Designing an antibody Fv against an XRE family transcriptional regulator from Chloroflexota

The binder covered a patch of helices and adjoining loops on this regulator. The surface is largely polar, with glutamate, aspartate and asparagine side chains, accessible backbone groups, and a few nonpolar spots formed by leucine, phenylalanine and proline.

Target sequence: MRARLTERETNDLVFELEERKYGRRFTSMELAQKANVSLDDVNRVENQIPIEDAQVVGRIARALGVRPELLRKIAGCEEMSNDELNQLHACLRQPEGEAAPECAQIGLG

Starting binder: VH: EVQLVESGGGLVRPGRSLRLSCTVSGFTPNFPAMSWVRQAPGKGLEWISFIRSKSDGGTKEYAASVKGRFTISRDDSKNIAYLQMNSLKTEDTAVYYCTRDEKFRGSDYYYYYMYVWGQGTTVTVSS VL: DIQMTQSPSSLSASVGDRVTITCRTSQDIGYILAWYQQKPGKAPKLLIFDAASLRTGVPSRFSGSGSGTVFTLTISSLQPEDFAAYYCQQAYNFPWTFGQGTRLEIK

The structures were computed, and every effect below reflects a calculated rating of the interface, with nothing measured. H: and L: mark the binder's heavy and light chains, and unprefixed residues belong to the target. Numbering is sequential along each chain rather than by an antibody scheme.

1. H:F27->Y + H:N30->Y + H:S53->Y was strongly disfavored by the calculation relative to the starting binder. Originally, H:F27 lay against R4 and P50, H:N30 hydrogen-bonded to E7 and Q48, and H:S53 bonded to E7. The candidate could not be placed reliably. Tyrosines may have crowded the two small polar sites, but no single change could be blamed.

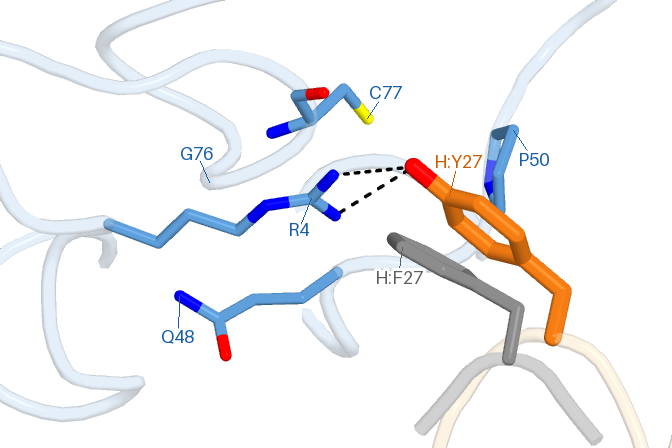
H:F27->Y near R4, Q48 and P50, with the old side chain gray, the new one orange and target residues blue. In every panel, a dashed line is a polar contact in that particular model; the text counts only contacts that most of the models share.

2. H:Y110->K, in CDR-H3, had a large negative predicted effect. The tyrosine had only grazed N11 and F15, yet with lysine no dependable binding mode emerged. Those light contacts did not explain the loss; perhaps the ring supported the loop's shape.

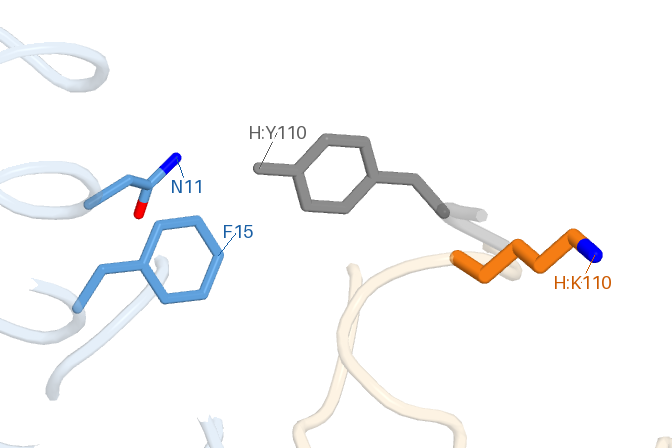
H:Y110->K, overlaid on the earlier pose, beside N11 and F15.

3. H:R100->L + L:F49->R + L:S53->V was predicted to diminish binding sharply. H:R100 had hydrogen-bonded to the N47 backbone, framework residue L:F49 had rested on L39 and D40, and L:S53 had touched L39. The new arrangement was uncertain. Losing a hydrogen-bond donor and putting a charge beside leucine were both plausible costs.

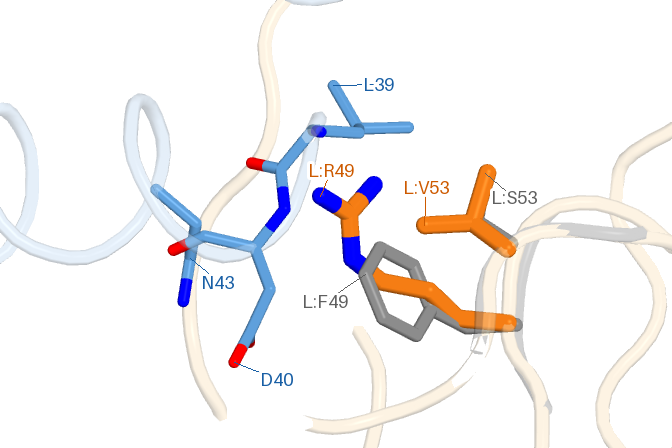
L:F49->R and L:S53->V on the earlier pose, with L39, D40 and N43.

4. For H:R105->G, the predicted effect was strongly negative. This CDR-H3 arginine had formed salt bridges with E18 and E46, pressed against F15 and T27, and hydrogen-bonded to S28 and the F26 backbone. Glycine offers neither reach nor charge, and the candidate found no convincing placement, suggesting that an anchor had been removed.

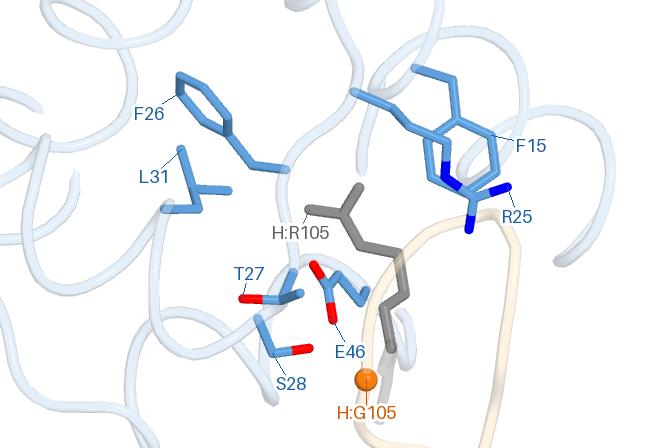
H:R105->G on the earlier pose, among F15, F26, T27, S28 and E46.

5. H:E102->P + L:F49->Y was disfavored by the calculation. The tyrosine kept the L39 contact and added hydrogen bonds to D40. Proline touched N43 but gave up glutamate's hydrogen bond there and its contact with N47, while H:S53 lost its bond to E7. These losses, or proline's constraint on CDR-H3, may have outweighed the gains.

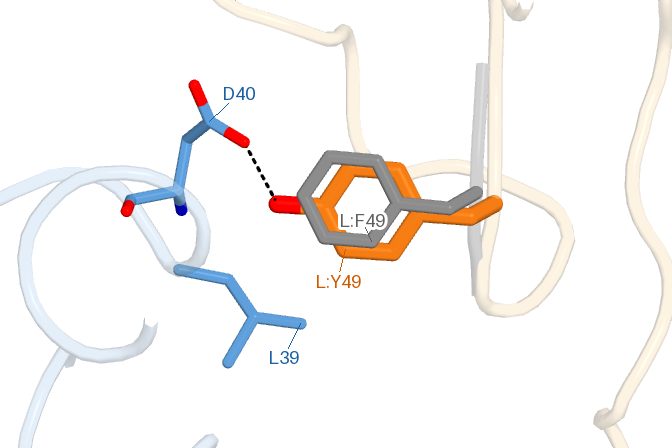
L:F49->Y beside L39 and D40.

6. H:K103->R + H:S107->V was predicted to diminish binding. Arginine preserved the backbone hydrogen bond to N47 but lost lysine's packing and salt bridge with E7, so equal charge did not give equal contacts. Residue H:107 skimmed T27 as either serine or valine.

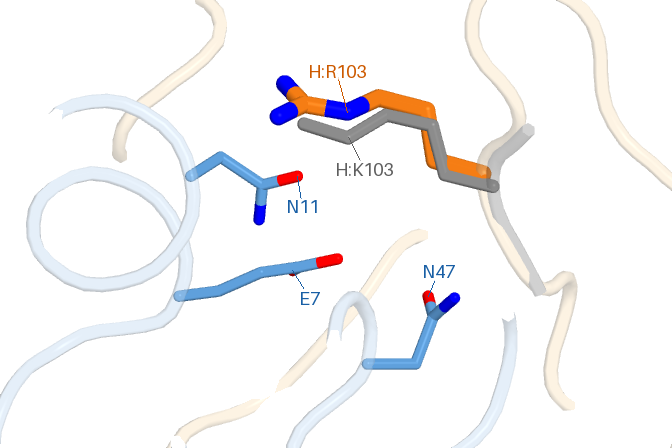
H:K103->R with E7, N11 and N47.

7. H:F104->I + L:D50->L was favored by the calculation and became the running best. Isoleucine stayed against N43 but no longer reached L39, while L:L50 gave L39 a nonpolar neighbor in place of a carboxylate, plausibly a better match. In CDR-H2, H:S55 gained a hydrogen bond to the R8 backbone and H:D56 a salt bridge to R8. H:Y110 also settled against N11. Neither change was tested alone.

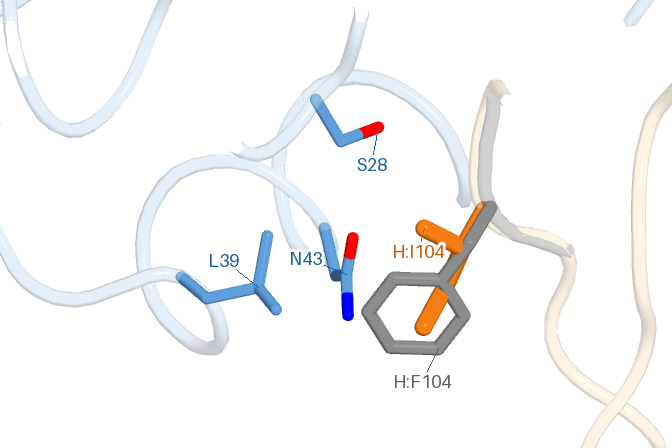
H:F104->I near S28, L39 and N43.

8. H:K103->N had a strongly negative predicted effect against the new running best. Lysine had lain along E7, paired with its charge, and hydrogen-bonded to N11 and, through its backbone, N47. With asparagine the complex was poorly defined, perhaps because a short polar group fitted this site badly.

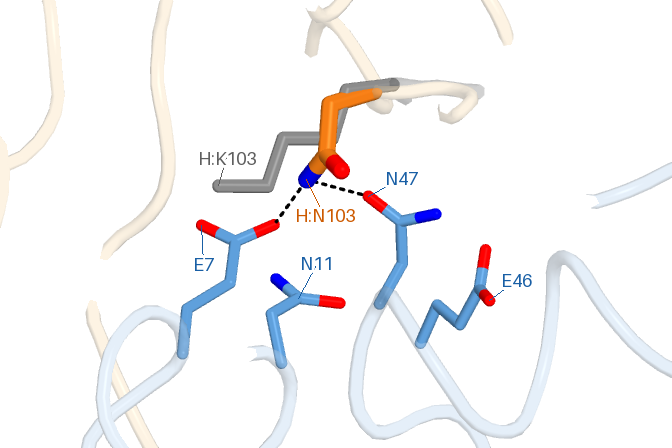
H:K103->N among E7, N11, E46 and N47.

9. The calculation heavily disfavored H:F27->Y + H:Y110->D. The ring at H:27 shifted from P50 to R4 and Q48, and aspartate at H:110 lost the N11 contact without finding another. Hydrogen bonds from H:N30 to Q48, H:S53 to E7 and H:S55 to R8 also disappeared, suggesting a disturbance across the heavy-chain loops.

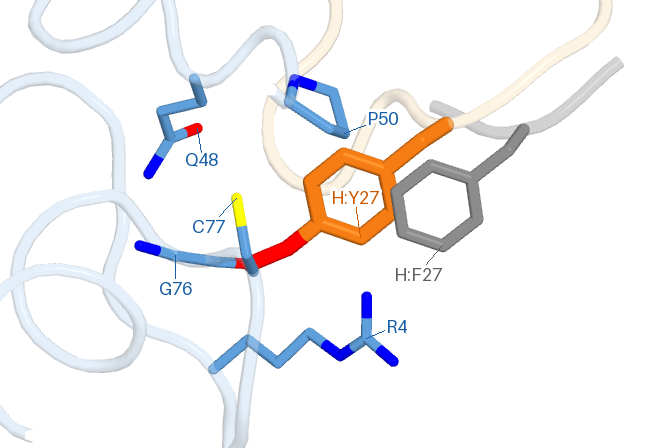
H:F27->Y with R4, Q48, P50, G76 and C77.

10. H:K103->I was predicted to boost binding and was carried forward. Isoleucine kept the packing against E7 and the backbone bond to N47, without the salt bridge or the bond to N11. Elsewhere, H:R105 met N11, H:Y110 met R8 and the H:D108 backbone bonded to R25, while CDR-H2's polar links to R8 and the H:R100 bond to N47 lapsed. A charge at H:103 thus appeared dispensable, with nonpolar bulk possibly supplying what asparagine could not.

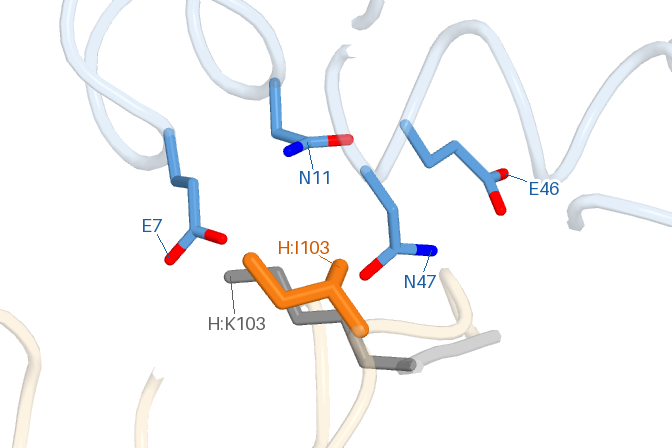
H:K103->I among E7, N11, E46 and N47.

11. H:R100->D + L:S53->L was predicted to diminish binding greatly. By now H:R100 only brushed N47 and I49, and L:S53 was marginally in reach of M29. The candidate had no trustworthy placement, which such slight contacts did not explain. Another carboxylate facing a rather acidic target may have contributed.

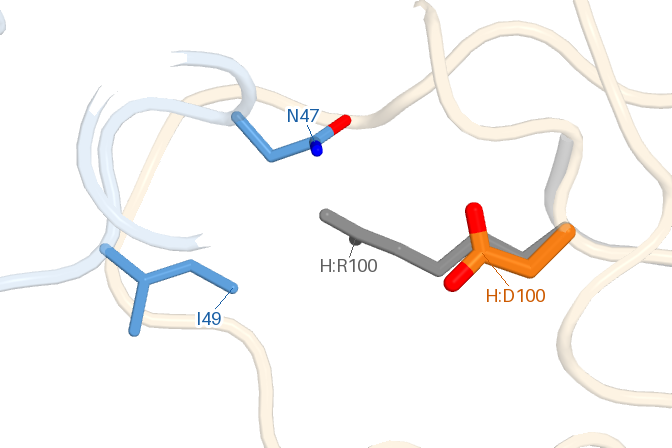
H:R100->D, overlaid on the earlier pose, near N47 and I49.

12. The predicted effect of L:L50->D + L:R55->K was negative. Neither CDR-L2 position held a consistent target contact before or after, so direct interactions offered no explanation.

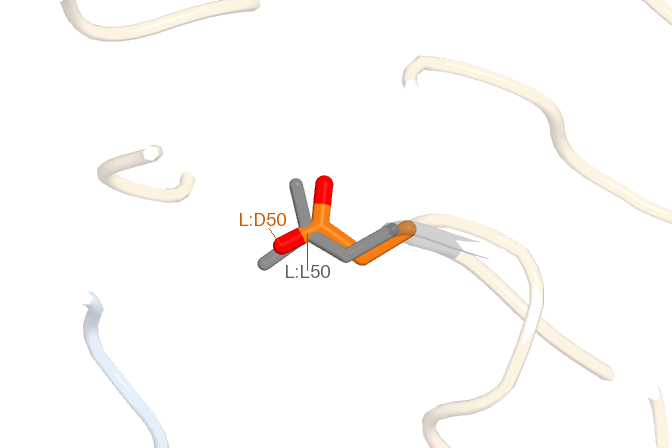
L:L50->D, with no target residue close enough to draw.

13. H:E102->Q + H:I103->K + L:R55->K had a positive predicted effect, and all three changes entered the running best. Glutamate had only leaned on N47; glutamine, neutral and able to donate hydrogen bonds, also reached I49 and bonded to N43. The restored H:K103 regained its E7 salt bridge and N11 bond and added a backbone bond to N43, while L:K55 just grazed D40. CDR-H1 gained contacts with Q48, G76 and C77, although the contacts gained elsewhere in candidate 10 were lost. The benefit could be assigned only to the combination.

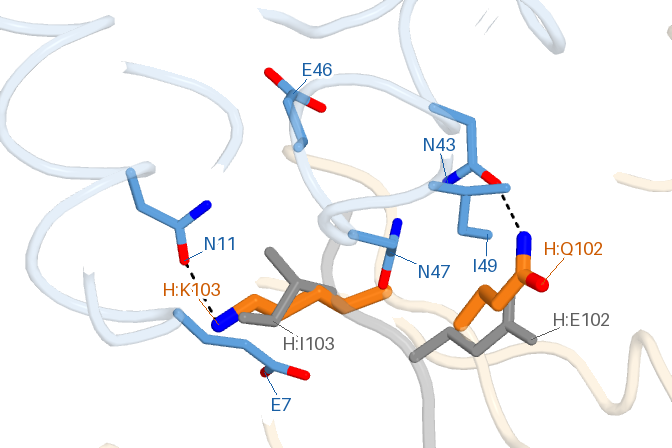
H:I103->K and H:E102->Q with E7, N11, N43, N47 and I49.

14. H:P32->R + H:S55->L was strongly disfavored by the calculation. Proline had scarcely met E7, whereas serine had sat against T6 and hydrogen-bonded to the R8 backbone. No reliable complex emerged. Leucine lacks serine's hydroxyl, and replacing proline may also have reshaped CDR-H1.

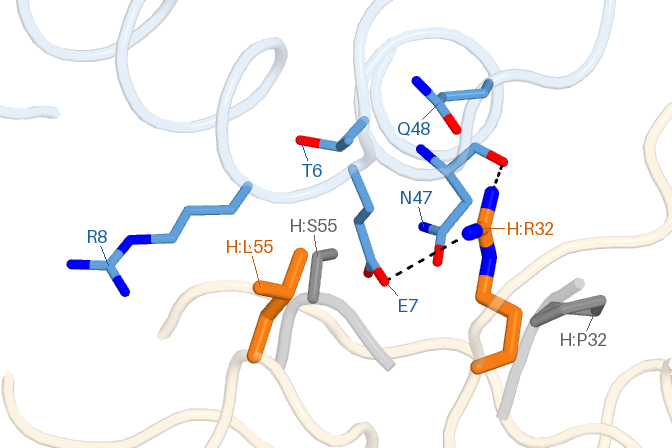
H:S55->L and H:P32->R near T6, E7, R8, N47 and Q48.

15. H:F27->I + H:R105->W + H:Y115->L had a large negative predicted effect. The changes affected three sites: the ring against R4, P50 and C77, the arginine bridging E18 and E46, and the tyrosine bonded to D40 and N43. The candidate's position was unresolved. Tryptophan cannot form those salt bridges, nor leucine those hydrogen bonds, though the separate costs remained unknown.

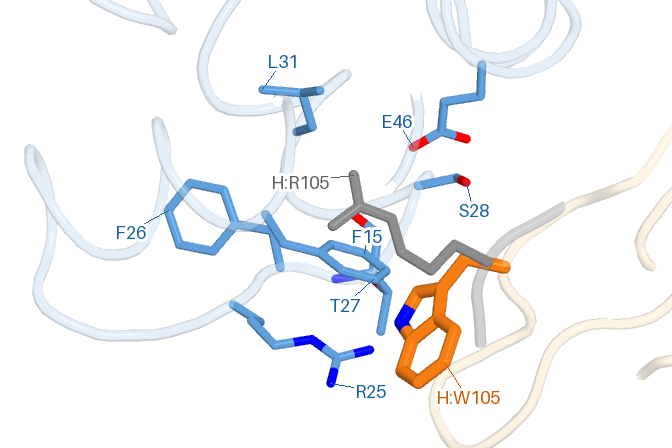
H:R105->W on the earlier pose, among F15, T27, S28 and E46.

16. H:F27->D + L:L54->F was predicted to diminish binding substantially. Aspartate kept none of the ring's contacts with R4, P50 and C77, despite the positive charge on R4, and H:K103 lost its salt bridge to E7. Residue L:54 remained at the fringe of D40, making the lost CDR-H1 packing the likelier cause.

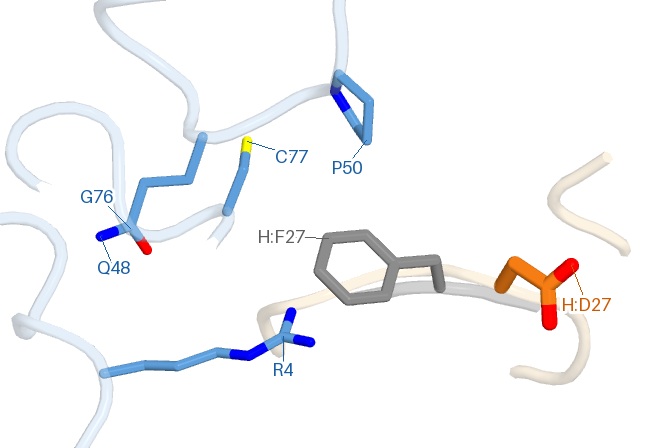
H:F27->D near R4, P50 and C77.

17. The calculation disfavored H:I104->G + H:S107->T. Glycine reduced isoleucine's packing against N43 to glancing contacts with S28 and N43, and threonine, like serine, hardly reached T27. H:Y111 and H:Y113 gained hydrogen bonds to N43, but CDR-H2's polar links to R8 and the H:K103 bond to N11 were lost. A more flexible CDR-H3 may have let the interface shift.

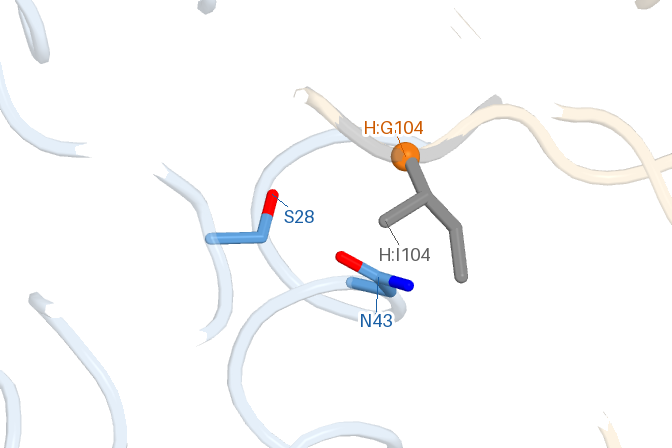
H:I104->G beside S28 and N43.

The overall best was candidate 13, which was predicted to bind far better than the starting binder and had a confidently modelled interface. Its net changes were H:E102->Q + H:F104->I + L:D50->L + L:R55->K.

Final binder: VH: EVQLVESGGGLVRPGRSLRLSCTVSGFTPNFPAMSWVRQAPGKGLEWISFIRSKSDGGTKEYAASVKGRFTISRDDSKNIAYLQMNSLKTEDTAVYYCTRDQKIRGSDYYYYYMYVWGQGTTVTVSS VL: DIQMTQSPSSLSASVGDRVTITCRTSQDIGYILAWYQQKPGKAPKLLIFLAASLKTGVPSRFSGSGSGTVFTLTISSLQPEDFAAYYCQQAYNFPWTFGQGTRLEIK

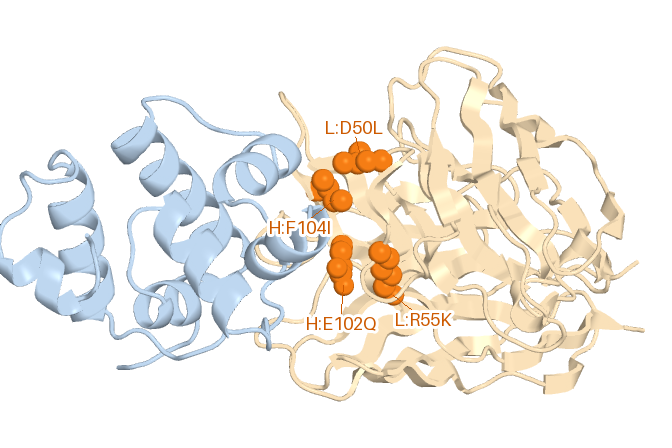
The whole final complex, with the target pale blue, the binder pale orange and side chains that differ from the start as orange spheres.

For this target, the predictions favored an interface centered on CDR-H3. The clearest preferences, each backed by a single change, were arginine at H:105, spanning E18, E46 and the F26 backbone, and tyrosine at H:110 beside N11. Along N43 and N47, the preferred combination was glutamine at H:102, lysine at H:103 and isoleucine at H:104. Isoleucine also suited H:103, where it outranked lysine in an earlier background.

Around that center, the favored design kept phenylalanine at H:27 against R4 and P50, small polar residues at H:30, H:53 and H:55 along L5 to R8, and hydrogen bonds from H:R100 to N47 and from H:Y115 and L:T56 to D40. Nonpolar L:F49 and L:L50 covered L39. These preferences were less certain, since they rested on combined changes or on contacts alone.

The predictions argued against glycine at H:105, lysine at H:110 and asparagine at H:103. Within combinations, they also disfavored aspartate at H:27, H:100 or H:110, bulky replacements for the small polar residues, proline at H:102, arginine at H:103 and glycine at H:104.